# A minibinder for the Xcc1710-like domain-containing protein from Betaproteobacteria

Target sequence: MKIASQDNPDILKISRVTSICVDVGEAQITQPFFLGVNHPVNSWIAAMEKITVDAIEQLPLEQYELLLLGTGSKYTVLENDCMGFLSNAIPFEVMTTVSACRTFNIVAGEGRKVLLAALIGSENKTQE

Starting binder: MGYLDRLWSELRRVLREYLGGSEESKRFVVEQYKRVYMKFGYDEEEARNMAENFLRQYLFRLQ

Predicted complex (target, then binder):
Amino acid sequence: MKIASQDNPDILKISRVTSICVDVGEAQITQPFFLGVNHPVNSWIAAMEKITVDAIEQLPLEQYELLLLGTGSKYTVLENDCMGFLSNAIPFEVMTTVSACRTFNIVAGEGRKVLLAALIGSENKTQE
Amino acid sequence: MGYLDRLWSELRRVLREYLGGSEESKRFVVEQYKRVYMKFGYDEEEARNMAENFLRQYLFRLQ
């Protein structure tokens, strides 16, 4: 899928998403990260970690009006404590990372203050 | 209104009309949410997961 290139250069866009990496601008991201509109990509939790309340508390939620949470290459149900925390903190959606990145581009392109936080690196053992 | 605002508005209207607490009512609501998510471009498996999660959010707020 192509991403329109007529946008404001200060807005970072996700240009490519696969099950093992996400390209943001010139950076290729292969570890869990968070990205807010108009802000640079940041490291988040370690690869293979689950999303816990502690992981969510690392996110700068108060700076954004909504959160898109990517659970990796496969959908993972959030634990009840995470659901309770987020349900009282910020509007949010949970989906696979590919879907979260594509949704982020749409929502950020509308000018909303959206935060994306996503797992990557579920597994690919492709060494040879 | 923005993309997610329109989506969420449709979801909340569905929930309000069908909230009854039975397992049958919950399954019906999840199916309706799934159809809304599919209209917004998510495939069926993803849409079902998102639909179930949206109902979970509402139930958490009722506690």

All structures and binding outcomes here are computed by a model, and none has been measured.

## The first helix and the loop at position 42

The first variant changes the binder's Y to N at position 3 and Y to D at position 42. There is reason to expect that this pair makes binding much weaker. In the starting design, Y3 in the first helix lies against the target's I106, with a backbone hydrogen bond to E110. The binder's Y42, in a loop, rests on the target's S99 and hydrogen-bonds to T103. The variant cannot be placed reliably, so its contacts are unknown. Trading rings for short polar groups plausibly costs packing, but neither change can be singled out.

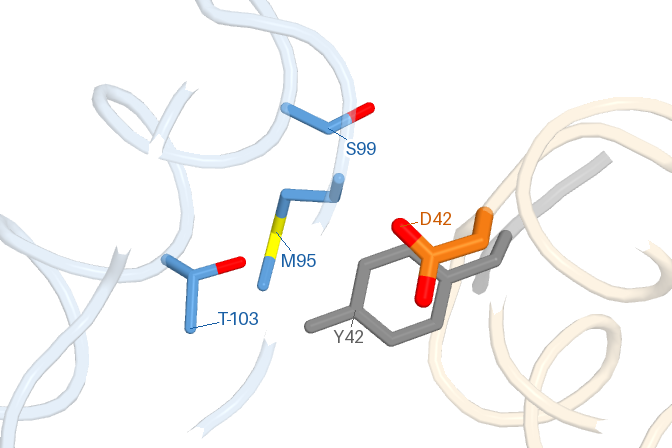
Y to D at position 42, overlaid on the earlier pose near the target's M95, S99 and T103, with the old side chain gray, the new one orange and target residues blue. Throughout, dashed lines are the polar contacts of just the one model drawn; the description keeps to bonds found in a majority of the models.

Provided Y becomes F at position 3, the binder's hold on the target is predicted to tighten. F3 keeps both the packing on the target's I106 and the backbone bond to E110. The contacts do not explain the gain, though a ring without a hydroxyl may suit this nonpolar spot better. This variant becomes the working design.

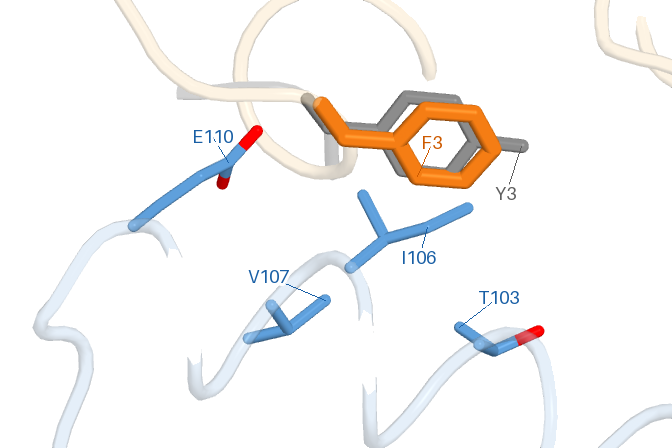
Y to F at position 3, with the target's T103, I106, V107 and E110.

## Around the target's F92 and E93

For Y to S at position 37 together with Q to N at position 57, the model expects binding to fall sharply. Y37, in the second helix, packs against and hydrogen-bonds to the target's E93, whereas serine makes no lasting contact. In the third helix, N57 still touches the target's F92 but gives up glutamine's bond to the F92 backbone and its packing on M83, bonding to S87 instead. The binder's Y33 picks up a bond to E93, while its M50 leaves the target's M95. Both replacements may simply be too short, and neither is kept.

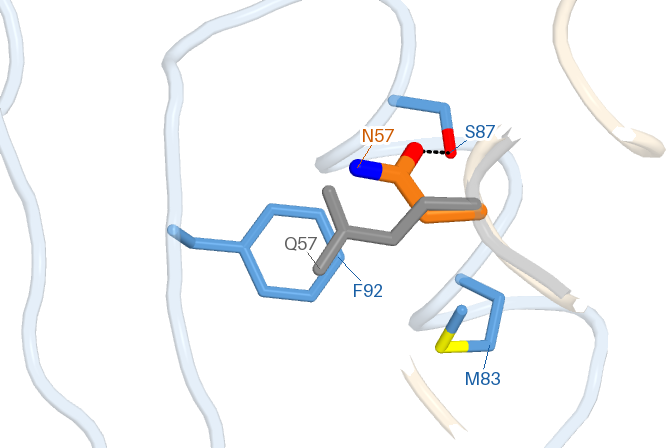
Q to N at position 57, with the target's M83, S87 and F92.

Given L to M at position 4 and Q to R at position 57, the model would expect improved binding. M4 stays on the target's V107 and now lies against E93, with less contact at L66. R57 preserves the packing on the target's F92 and the bond to its backbone, although contact with M83 fades and the binder's R61 draws away from S87. Arginine has the reach that asparagine lacks and brings positive charge near the target's E93, but either change could account for the gain. Both enter the working design.

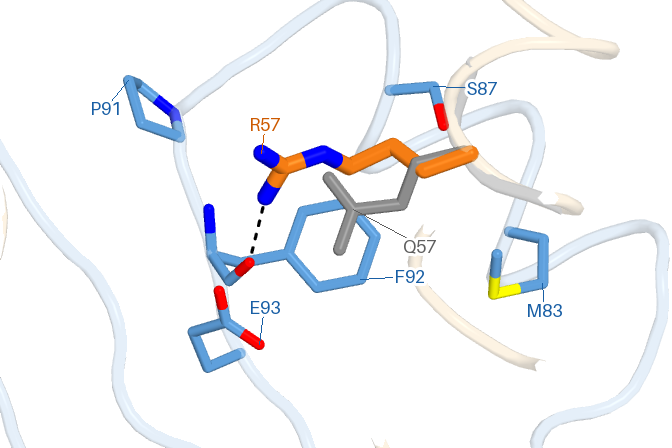
Q to R at position 57, with the target's M83, S87, P91, F92 and E93.

## The third helix

There is reason to expect that F to R at position 60 makes binding weaker. The phenylalanine covers the target's N80, M83 and G84, while arginine retains M83 and G84 but loses N80. A flat ring may fit this stretch of helix better than a flexible, charged chain. F60 stays in the working design.

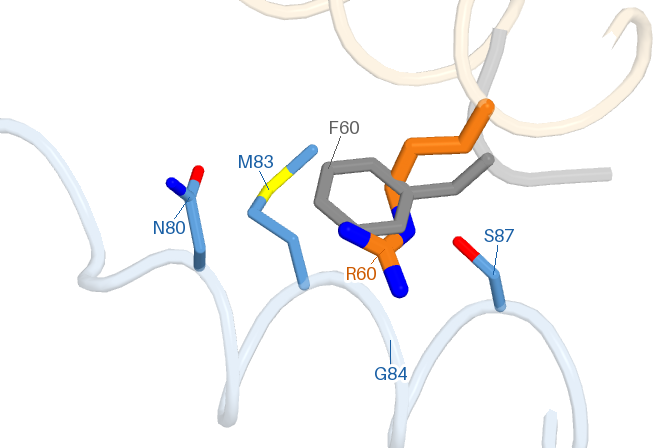
F to R at position 60, with the target's N80, M83, G84 and S87.

Provided M becomes F at position 50, the binder's hold is predicted to loosen greatly. The ring keeps methionine's contact with the target's M95 and adds Y75. The binder's Y42 also gains contact with M95, and its N53 bonds to Y75. However, the binder's Y37 loses both its bond and its packing with the target's E93, and E46 comes off M95. The rigid ring seems to gain local contacts by unsettling its neighbours, so M50 is retained.

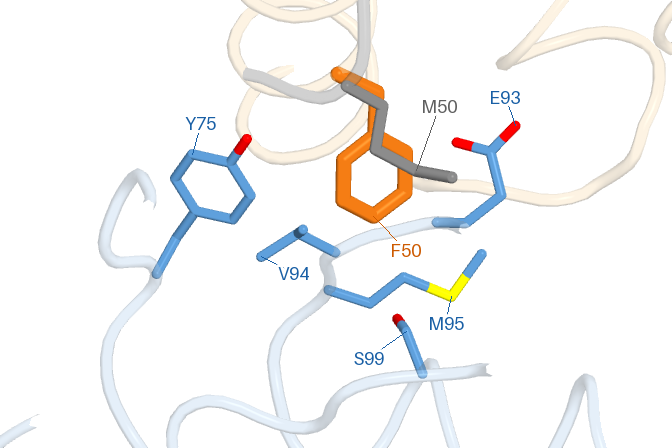
M to F at position 50, with the target's Y75, E93, V94, M95 and S99.

The next variant changes F to Y at position 54, R to F at 57, F to Y at 60 and R to Y at 61. For this set, the model expects binding to fall steeply. Beforehand, F54 and R61 only graze the target's E93 and S87 respectively, F60 covers N80, M83 and G84, and R57 bonds to the F92 backbone. No dependable pose emerges afterwards. Phenylalanine cannot make R57's side-chain hydrogen bond, and so many rings may crowd the helix face, but the cause is unresolved. The set is dropped.

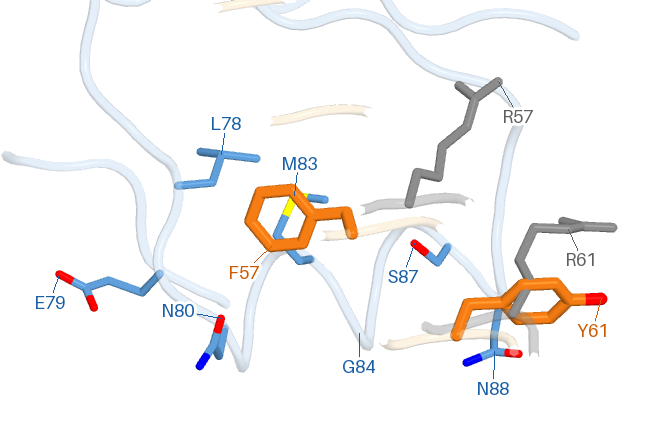
R to F at position 57 and R to Y at 61, overlaid on the earlier pose near the target's L78, E79, N80, M83, G84, S87 and N88.

## The loop facing the target's S99 and T103

Given Y to A at position 42, the model would expect greatly diminished binding. Alanine reaches neither the target's S99 nor T103, and the binder's E46 also loses its packing on M95. Because this change stands alone, it shows that the prediction depends heavily on the tyrosine, probably for both its ring and its hydroxyl. Y42 stays.

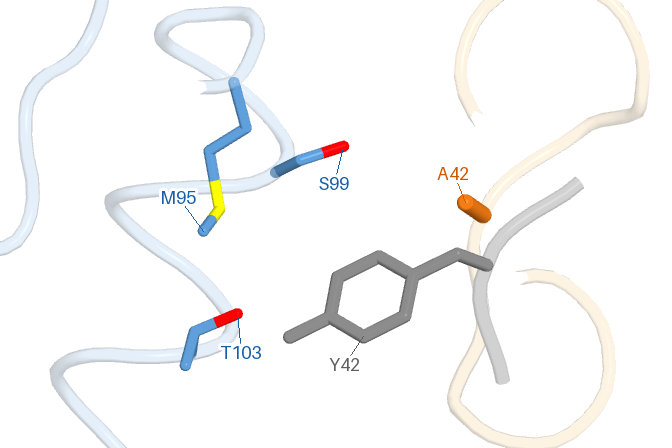
Y to A at position 42, with the target's M95, S99 and T103.

## Outer positions and the contact face

There is reason to expect that E to K at position 17, with Y to H at position 18, makes binding stronger. These first-helix positions have no persistent contact with the target before or after, so contacts offer no explanation. An effect on overall charge or on the binder's fold is possible. Both changes are carried forward.

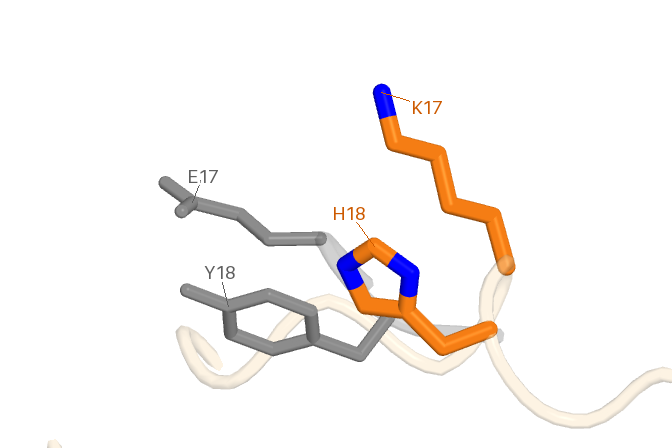
E to K at position 17 and Y to H at 18, with the old binder overlaid on the new pose and no target residue near enough to draw.

Provided L becomes A at position 15, R becomes E at 35, N becomes H at 49 and F becomes R at 60, the binder's hold is predicted to tighten. Positions 15 and 35 remain off the interface. H49 lies on the target's Y75, as the asparagine did, and R60 touches only M83. Elsewhere, the binder's R57 forms a salt bridge with the target's E93, W8 gains packing on E93, and F3 gains V107. Packing fades between the binder's M4, E46 and M50 and the target's L66, M95 and E93, respectively.

This resettling may explain the gain. R60 was unfavorable on its own in an earlier design, so it may be tolerated here without helping. All four changes join the working design.

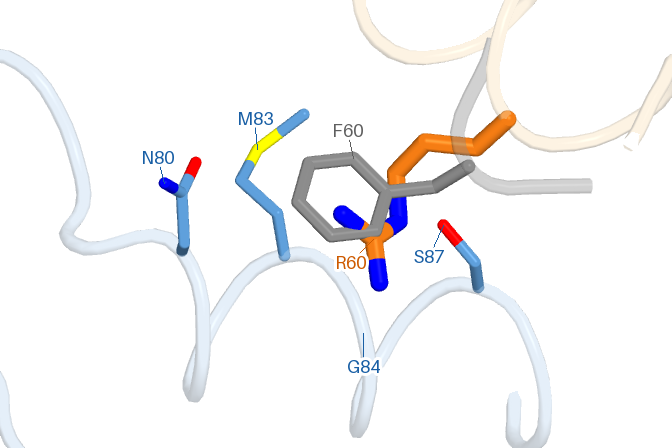
F to R at position 60, with the target's N80, M83, G84 and S87.

Another variant changes R to L at position 6, W to F at 8, R to H at 56 and R to G at 60. For these together, the model expects a large fall in binding. Position 6 gives up only a faint contact with the target's E110. F8 still packs on the target's L66 and E93, but loses P91 and has no ring NH to bond to E93. H56 keeps the target's N80 and M83 but not the bond to the L78 backbone, and G60 leaves M83. The binder's M4 regains the target's L66 while F3 loses V107. Losing the tryptophan and placing glycine in a helix are both plausible causes. Nothing is kept.

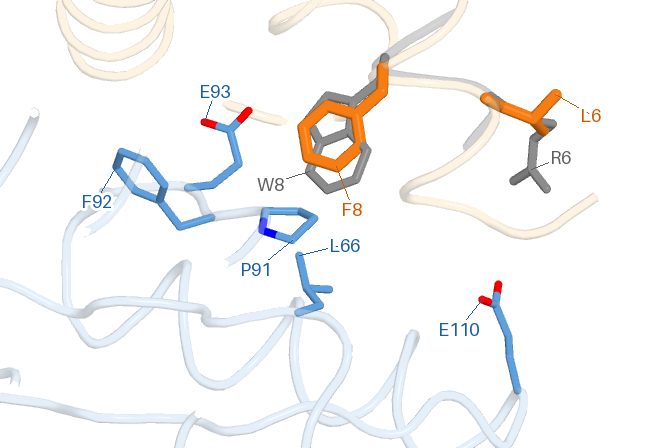
W to F at position 8 and R to L at 6, with the target's L66, P91, F92, E93 and E110.

Given R to E at position 13, the model would expect essentially unaltered binding. Neither residue makes a lasting contact with the target, which may be why this first-helix position tolerates a charge reversal. The working design keeps R13.

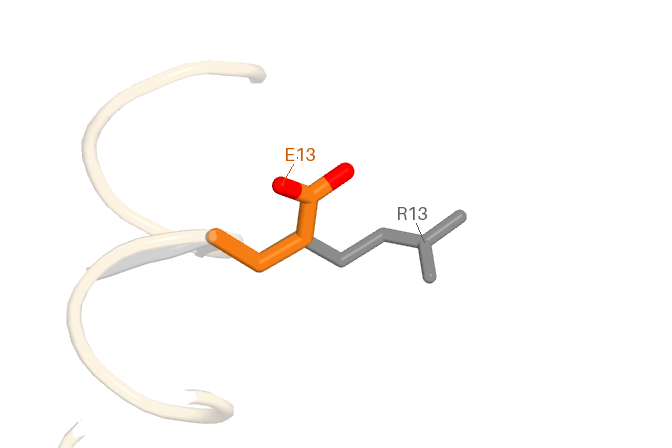
R to E at position 13, with no target residue near enough to draw.

There is reason to expect that R to E at position 6, with R to M at position 56, makes binding neither stronger nor weaker. E6 loses arginine's glancing contact with the target's E110. M56 gives up the bonds to the target's N80 and the L78 backbone, and only brushes M83. Those bonds look important but appear dispensable here, perhaps because water can satisfy the same groups. The working design is unchanged.

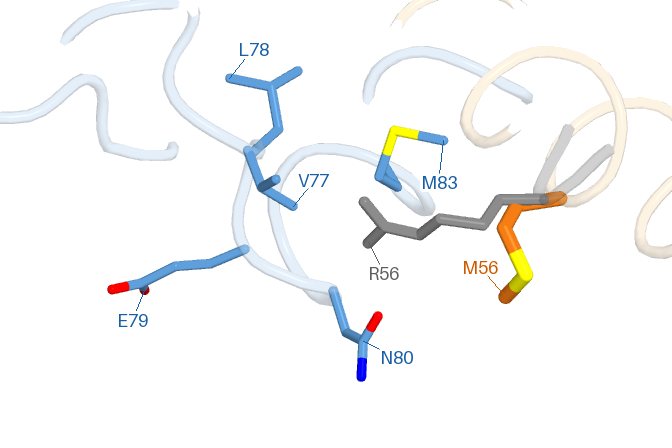
R to M at position 56, with the target's V77, L78, E79, N80 and M83.

## The N-terminal end and the patch near the target's T96

Provided G becomes A at position 2, R becomes S at 6, Y becomes V at 42 and E becomes I at 46, the binder's hold is predicted to loosen greatly. In the working design, G2 and R6 only skim the target's E110. Y42 packs on the target's M95 and S99 and bonds to T103, while E46 bonds to S99 and to the side chain and backbone of T96. The variant has no reliable pose. Valine and isoleucine cannot supply those bonds, and the earlier alanine result suggests that losing Y42 could be enough. The changes are dropped.

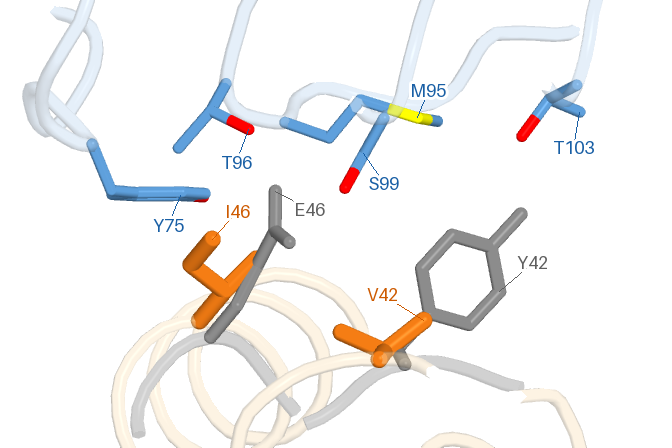
E to I at position 46 and Y to V at 42, overlaid on the earlier pose near the target's Y75, M95, T96, S99 and T103.

For G to S at position 2 with M to K at position 4, the model expects binding to fall sharply. S2 rests against the target's R112, where glycine only skimmed E110. K4 leaves the target's E93 and V107 for L66, and the binder's W8 gains contact with F92. A charge beside the target's nonpolar L66 and V107 is a likely cost, although the serine may contribute. Neither is adopted.

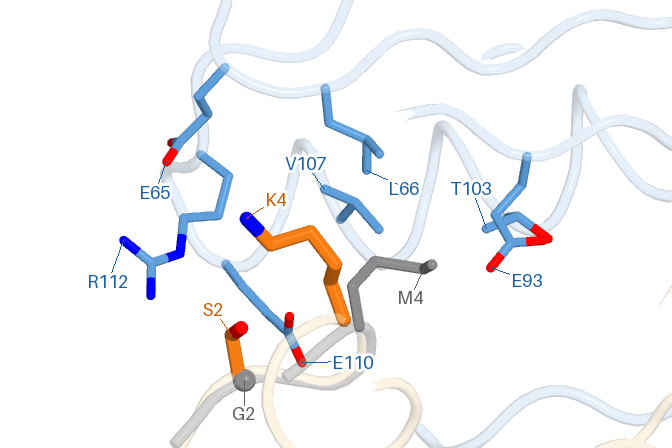
M to K at position 4 and G to S at 2, with the target's E65, L66, E93, T103, V107, E110 and R112.

Given M to W at position 4, the model would expect diminished binding. The large ring trades the target's E93 and V107 for L66, P91 and R112, and the binder's W8 loses its own contact with L66. The two tryptophans appear to compete for the same surface, so M4 stays.

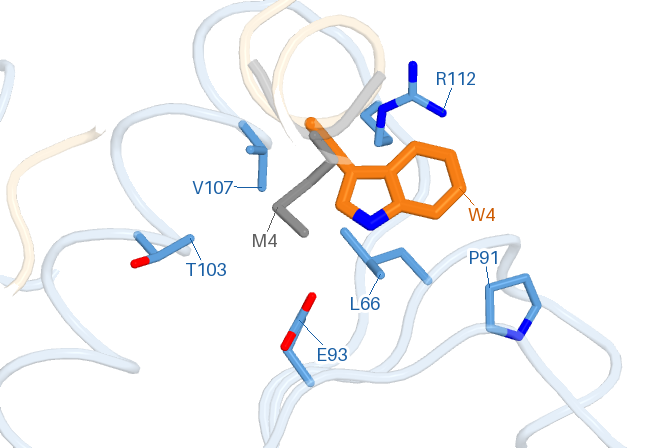
M to W at position 4, with the target's L66, P91, E93, T103, V107 and R112.

## What the target wants

The best design overall carries F3, M4, A15, K17, H18, E35, H49, R57 and R60. It has a confidently modelled interface and is predicted to bind far better than the starting binder.

Final binder: MGFMDRLWSELRRVARKHLGGSEESKRFVVEQYKEVYMKFGYDEEEARHMAENFLRRYLRRLQ

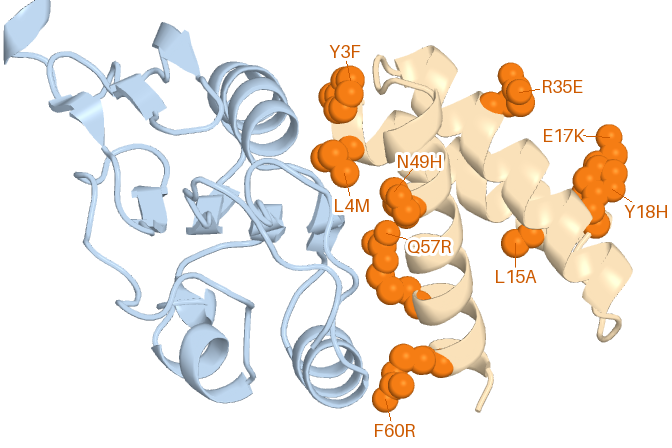
The final complex, with the target pale blue, the binder pale orange and side chains that differ from the start as orange spheres.

In the binder's first helix, the predictions favor phenylalanine at position 3, against the target's T103, I106 and V107, and a medium-sized nonpolar residue such as methionine at position 4. The binder's D5 pairs with the target's R112, though it was never varied.

The target's E93 is a hub for the binder's W8, Y37 and R57. The predictions favor keeping hydrogen-bonding rings at 8 and 37 and a long donor at 57, which also reaches the target's F92 backbone, although these positions were changed only in combination. Single changes give firmer support for the binder's Y42, facing the target's S99 and T103, and its flexible M50, on the target's M95. The modelled bonds to the target's T96 and S99 suggest keeping a polar acceptor such as glutamate at binder position 46.

Binder positions 6, 13 and 56 appear more tolerant, and phenylalanine at 60 fares better than arginine when compared alone. The predictions argue against small residues at 42, bulky rings at 4 or 50, probably lysine at 4, and new contacts that come at the expense of the network around the target's E93.